Variants of a minibinder against transcription elongation factor GreAB

The surface covered by the binder on GreAB, a transcription elongation factor from Myxococcota, comprised an arginine-rich helical face and a neighboring patch of loops and strands. All structures and effects on binding described here were inferred by computation, and none was measured.

Target sequence: MKKADIVAAARAQIRRDLERTRARAEETRQAATHEEARPENDKDTRGLEASYLARGQAMRAEELEEADGRLRFLALRDYGPDDPIGLAALITVEVDEDERLYFLSPVSGGLEVEVDGQRVQLITPASPVGRALVDKLEGDELDLRLAGRTRTLTITKLS

Starting binder, 87 residues: SMSPLDQFLQFLDENPDQADLSMLERLRRFLKQKIRQAREQGKSVDQIEDMLFYMVFETRDFAYEMGVTEEEVDDLQDELERLVVRQ

A model of the two together, with the target as the first chain:
């Protein structure tokens, strides 16, 4: 599995989400224009609502553009058993009876991609799983309490 | 001060009776609580909208990790933005 393929798959999904968000923002702007032509009382309420909605959608689109850029320029490196986990690490974790494959990304935590028939989930250093894994080594075992449950994570492979 | 993510994690811990709800619904309840608190503090619509955006931005990656889709978070954010204005 190549890390460049993980990044490419993640960026492809981000671009699709960006196009969806831009389409929603355009729909909102067209609705706001339509509201400006309505009676004054209705226009005041609906126009203000549409304005705040359009701003939020535009900000989300900007965040997706930034995420794409962050992934485009992410420095990819290889990790060995003695390397503390950092950005661009590909991490196999056993959680209870399940095996999970994480990629430590600066952005887009939770994004799932499929590469070479395997699911890879992006995590970030800010998320609970990501912050628990940062600076750990291959072979480390840790407990993570999350949403009232404690789960044991074992780092079985680092690359 | 606590980050929005740490506030949300604390909210999850303080409300174990909600563990059967979806992560999306738990996030909705957390954010509605924050909106209500901001209104009680006299915050303007602009201030509440800025707060909402910041809190969603800081919690959404975790929601995604817990299985919430980006479209569901976007829809929730739009729902709450309308809620802020309509009251």
């Amino acid at each position: 599995m190549k890390k460049a393929d993980i990044v490419a798959a993640a960026r492809a999904q981000i671009r699709r989400d960006l196009e969806r968000t831009r389409a929603r923002a355009e729909e909102t702007r067209q609705a706001a224009t339509h509201e400006e032509a309505r009676p004054e009382n209705d226009k005041d309420t609906r126009g203000l609502e549409a304005s705040y909605l359009a701003r939020g959608q535009a900000m989300r689109a900007e965040e997706l553009e930034e995420a794409d850029g962050r992934l485009r320029f992410l420095a990819l490196r290889d990790y060995g058993p003695d390397d503390p986990i950092g950005l661009a690490a590909l991490i196999t974790v056993e959680v209870d009876e399940d095996e999970r494959l994480y990629f430590l990304s600066p952005v887009s935590g939770g994004l799932e991609v499929e590469v070479d028939g395997q699911r890879v989930q992006l995590i970030t250093p800010a998320s609970p799983v990501g912050r628990a894994l940062v600076d750990k080594l291959e072979g480390d075992e840790l407990d993570l309490r999350l949403a009232g449950r404690t789960r044991t994570l074992t780092i079985t492979k680092l690359s | 001060s606590m980050s929005p993510l740490d506030q949300f994690l604390q909210f999850l811990d303080e409300n174990p009776d909600q563990a059967d709800l979806s992560m999306l619904e738990r996030l909705r309840r957390f954010l509605k609580q924050k909106i209500r608190q901001a209104r009680e503090q006299g915050k303007s619509v602009d201030q509440i909208e800025d707060m909402l955006f910041y809190m969603v931005f800081e919690t959404r990656d975790f929601a995604y990790e817990m299985g919430v889709t980006e479209e569901e978070v976007d829809d929730l954010q739009d729902e709450l933005e309308r809620l802020v204005v309509r009251q």

Each design was made from and compared with the baseline, the best binder up to that point. The first carried E65K in binder helix 3, where Glu65 had rested against target Gly110 and hydrogen-bonded to Ser127. It was strongly disfavored by the calculation. No reliable placement of the binder emerged, so the cause was uncertain, although a positive charge may have suited this site poorly.

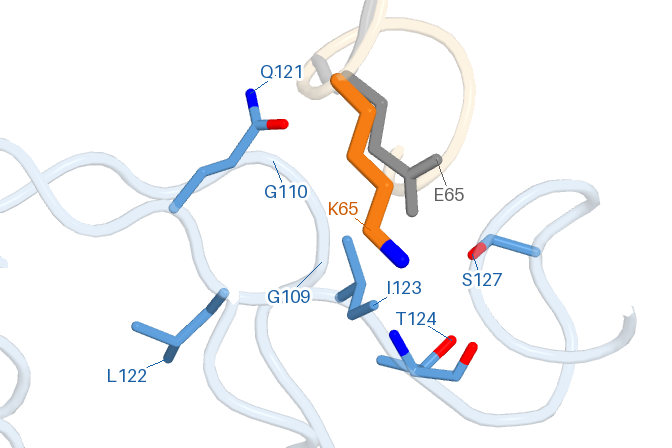
E65K, overlaid on the baseline pose near target Gly110, Ile123 and Ser127, with the old side chain gray, the new one orange and target residues blue. These views use one predicted model apiece and draw its polar contacts as dashes; a bond that most other predictions lack is treated as absent in the text.

In A19P/E70N, the binder's loop residue Ala19 had made no lasting target contact, while Glu70 in helix 4 had lain against the similarly charged target Asp17. This design ranked far higher and became the baseline. Pro19 stayed off the interface, and Asn70 only grazed target Asp17, Arg20 and Arg60. Relief of charge repulsion was a plausible reason, but neither change was tested alone.

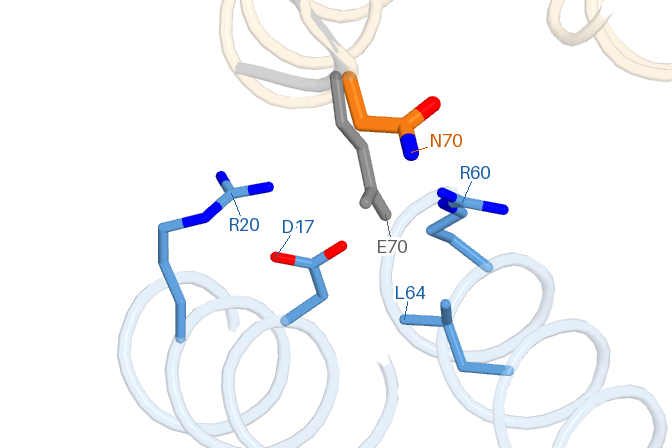
E70N beside target Asp17, Arg20 and Arg60.

E49M replaced a helix 3 glutamate that had leaned on target Tyr52. The design was predicted to bind better, and the change was kept. Met49 met the same tyrosine, probably offering its ring a more suitable nonpolar partner.

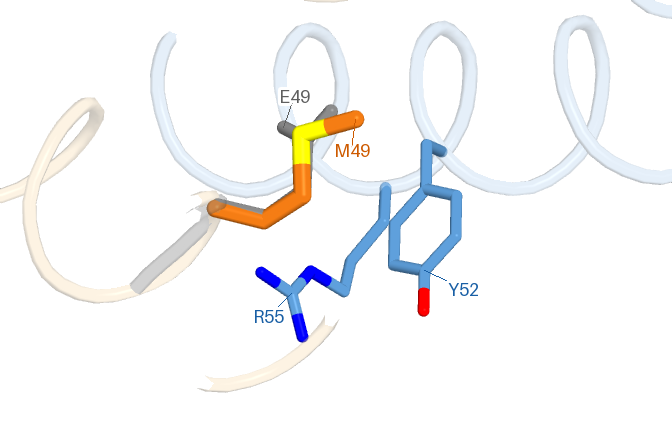
E49M with target Tyr52 and Arg55.

L5F/E71D altered binder Leu5, which had brushed the target's Ala126 to Pro128 segment and Arg131, and binder Glu71, which had touched target Arg20. The pair ranked far lower. Phe5 pressed against target Ser127, Pro128 and Arg131, and Asp71 formed a salt bridge with Arg20, but binder Leu9 lost its contact with Pro128. The larger ring may have crowded out Leu9, though the changes were not separated.

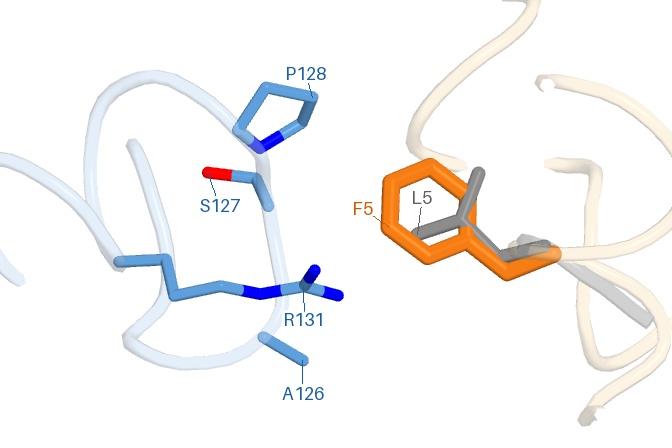
L5F near target Ser127, Pro128 and Arg131.

D78E lengthened a helix 4 aspartate that had paired with target Arg24, contacted Leu53 and hydrogen-bonded to Gln57. Predicted binding was essentially unchanged, and the baseline stood. Glu78 kept the Leu53 and Gln57 contacts but lost the salt bridge, perhaps offset by a new one between binder Asp46 and target Arg55.

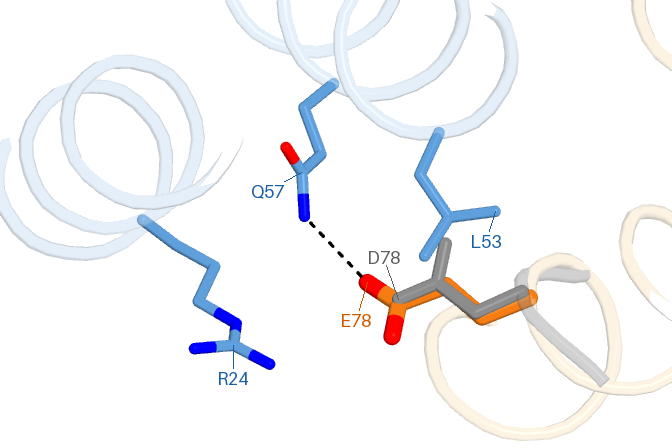
D78E among target Arg24, Leu53 and Gln57.

Before D61E/R82E, binder Asp61 had sat against target Ser108 and Gly109, hydrogen-bonding to the latter's backbone, and binder Arg82 had touched target Leu53 and paired with Glu49. These changes were expected to reduce affinity sharply. Glu61 gained hydrogen bonds to target Thr124 and Ser127, while binder Glu65 lost Gly110 and Ser127, and binder Leu9 lost Pro128. Glu82 gave up the salt bridge. The longer Glu61 may have displaced its neighbors, or Glu82 may have been repelled by target Glu49.

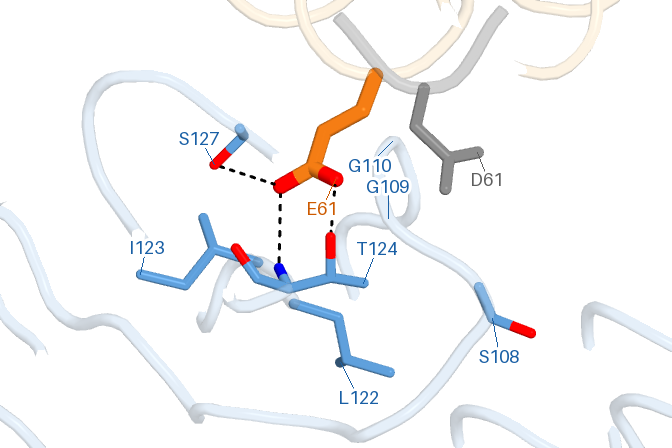
D61E with target Ser108, Gly109, Thr124 and Ser127.

R82I put a nonpolar residue in place of that same arginine, beside target Glu49 and Leu53. The calculation showed no preference, and the change was not adopted. Ile82 touched only Leu53, suggesting that the salt bridge was dispensable.

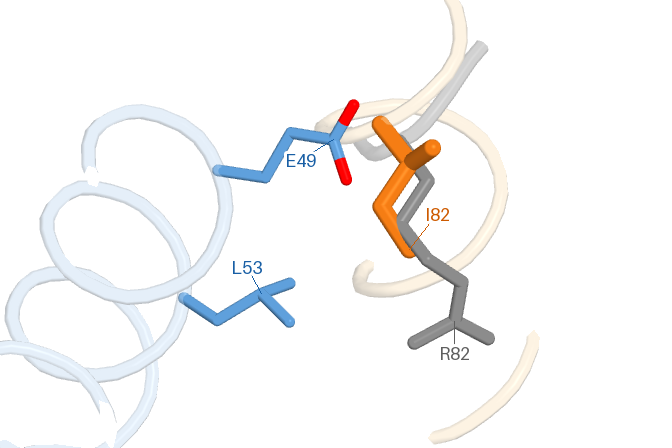
R82I beside target Glu49 and Leu53.

F62L/E65H replaced binder Phe62, which had covered target Pro128 and Leu146, and Glu65, the partner of target Gly110 and Ser127. By the model, this design was less likely to bind. Leu62 reached only Pro128, and His65 turned to hydrogen-bond with target Gln121. Reduced hydrophobic contact could explain the drop, although the histidine may have contributed.

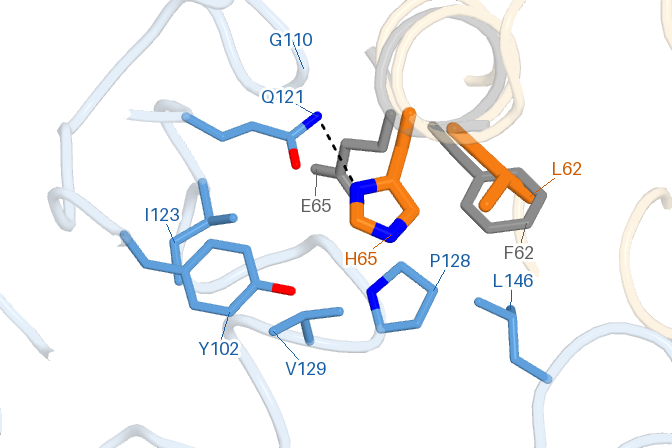
F62L/E65H near target Gly110, Gln121, Pro128 and Leu146.

D17Q/D78K combined a change at binder Asp17, a loop residue without persistent target contact, with charge reversal at Asp78, which had engaged target Arg24, Leu53 and Gln57. It ranked level with the baseline and was set aside. Gln17 found no partner, Lys78 retained only Leu53, and binder Asp74 lost its salt bridges to target Arg20 and Arg60. These ion pairs apparently added little net benefit.

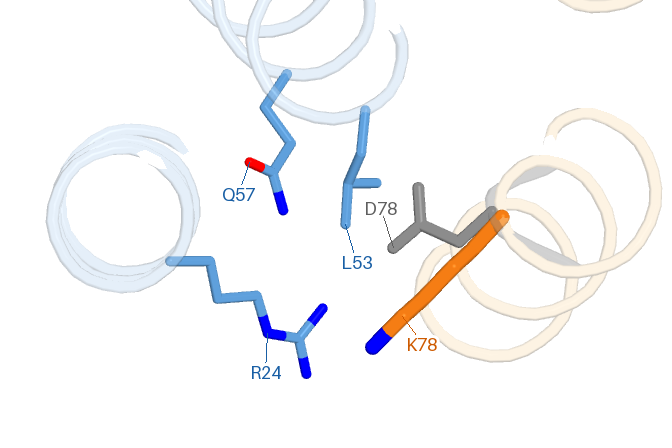
D78K with target Arg24, Leu53 and Gln57.

N70Y/D78H changed the same aspartate together with binder Asn70, which had lain loosely by target Asp17, Arg20 and Arg60. It was predicted to bind much worse. Tyr70 merely skimmed Asp17, His78 kept only Leu53, and several contacts shifted elsewhere, with binder Glu71 leaving target Arg20. Since position 78 had tolerated other residues, the bulky tyrosine was the likelier cause, but the contacts did not settle this.

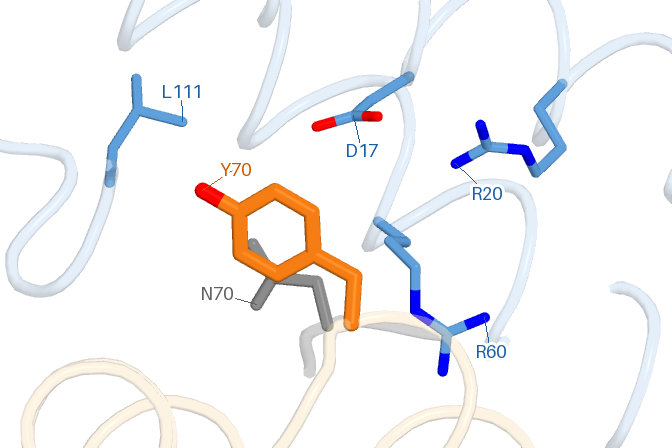
N70Y near target Asp17, Arg20, Arg60 and Leu111.

In Y64V/E81I, binder Tyr64 had lain across target Gly110 and Leu111, whereas Glu81 had scarcely reached target Tyr52, Leu53 and Gly56. The design was favored by the calculation and became the baseline. Val64 touched only Gly110, Ile81 settled against Tyr52 and Leu53, and binder Asn70 gained a hydrogen bond to target Arg60. Added nonpolar contact at position 81 offered a likely explanation, though the valine's share was unknown.

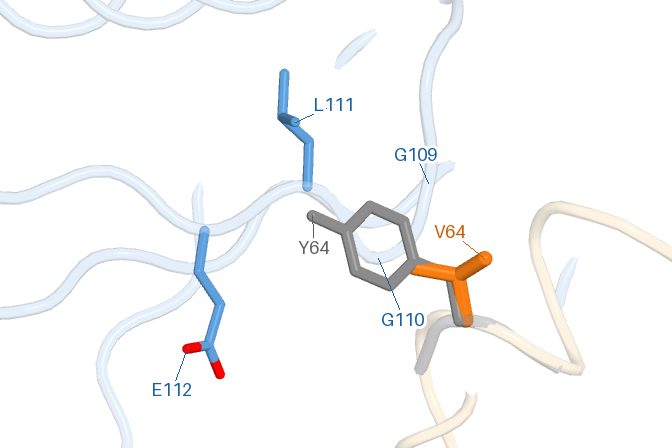
Y64V beside target Gly110 and Leu111.

D74S/R86M replaced two charged binder residues, Asp74, paired with target Arg20 and Arg60, and Arg86, paired with target Glu49. Expected affinity stayed about the same, so the baseline was retained. Ser74 lightly touched target Arg24 and Arg60, and Met86 had no stable partner. Exposed salt bridges often barely repay the cost of shedding water, which may have applied here.

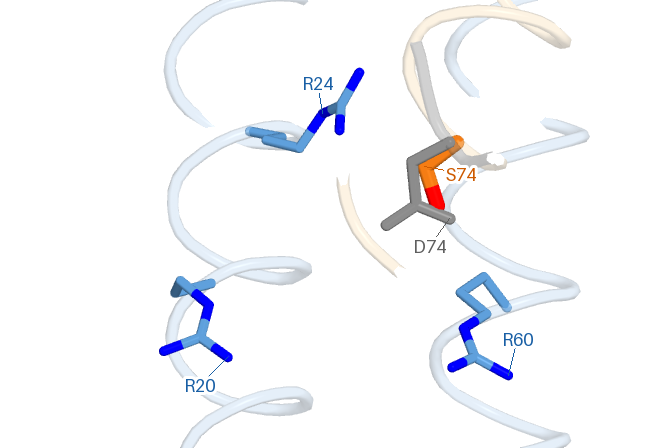
D74S among target Arg20, Arg24 and Arg60.

E65L/R86I changed binder Arg86 again, along with Glu65, which in this baseline contacted target Gly109, Gly110 and Ile123 and hydrogen-bonded to Ser127. The design was neither favored nor disfavored, and was not carried forward. Leu65 lay against target Gly110 and Gln121, while Ile86 made no lasting contact. Nonpolar packing could apparently stand in for the hydrogen bond at position 65.

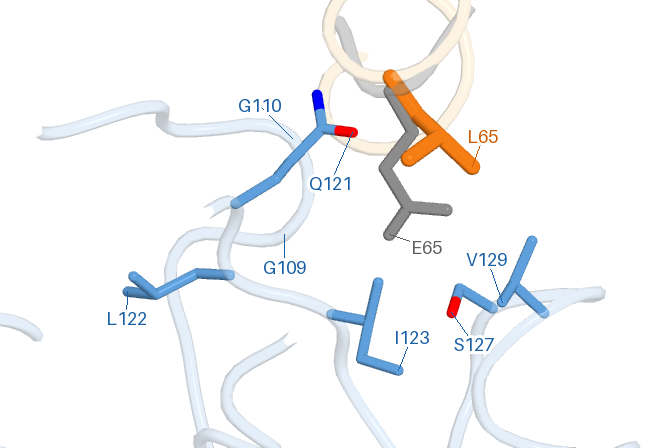
E65L with target Gly110, Gln121 and Ser127.

I81V/R82M shortened binder Ile81, which had met target Tyr52 and Leu53, and replaced Arg82, which had paired with target Glu49. The ranking hardly moved, leaving the baseline in place. Val81 kept both partners and Met82 rested on target Glu49 and Leu53, so the hydrophobic patch probably remained adequately covered.

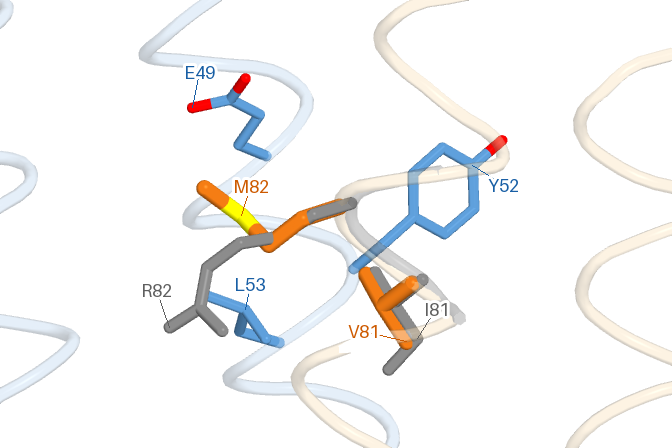
I81V/R82M against target Glu49, Tyr52 and Leu53.

L5Q introduced an amide in helix 1, where the leucine had grazed target Ala126, Ser127 and Arg131. This design was predicted to bind about equally well and was not kept. Gln5 hydrogen-bonded to the backbone of Ala126, perhaps only replacing a bond to water.

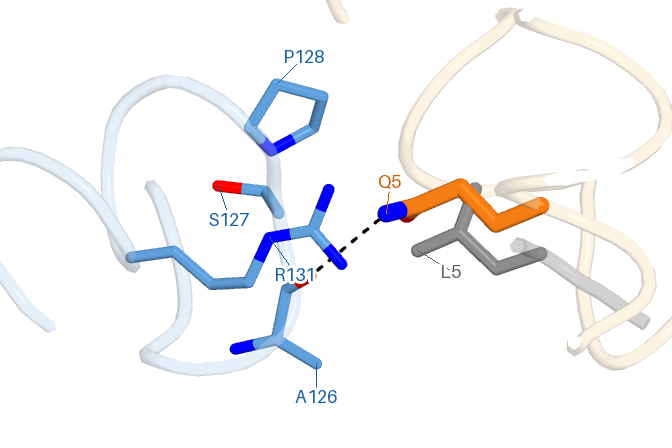
L5Q near target Ala126, Ser127 and Arg131.

The best design overall carried A19P/E49M/Y64V/E70N/E81I. It ranked far higher than the starting binder, and its interface was predicted with confidence.

Final sequence: SMSPLDQFLQFLDENPDQPDLSMLERLRRFLKQKIRQAREQGKSVDQIMDMLFYMVFETRDFAVEMGVTNEEVDDLQDELIRLVVRQ

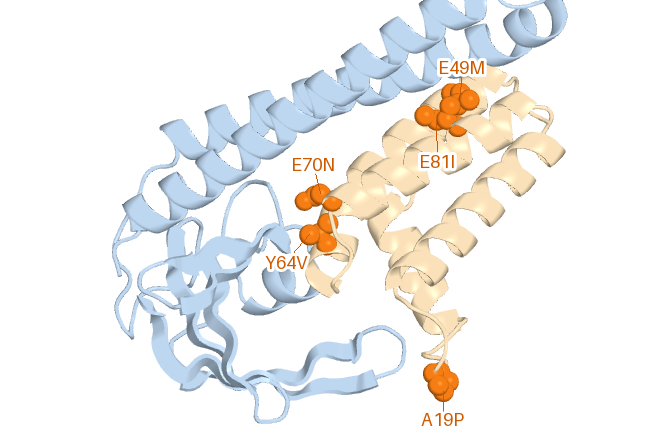
The final complex, with the target pale blue, the binder pale orange and side chains differing from the start as orange spheres.

Taken together, the predictions favored nonpolar side chains against target Tyr52 and Leu53, namely methionine at binder position 49 and, on the evidence of paired changes, isoleucine or valine at 81. Paired changes also pointed to a modest, neutral residue at 70 near target Asp17, a short aspartate at 61 against the Gly109 backbone, and phenylalanine at 62 over Pro128 and Leu146. Binder position 65 accepted glutamate or leucine. Binder Leu9, Phe53 and Val85 supplied further nonpolar contacts but were never varied, while the salt bridges from 74, 78, 82 and 86 appeared replaceable. The predictions argued against lysine at 65 and, less certainly, against large aromatic residues at 5 or 70, glutamate at 61, 70 or 82, and leucine at 62 combined with histidine at 65.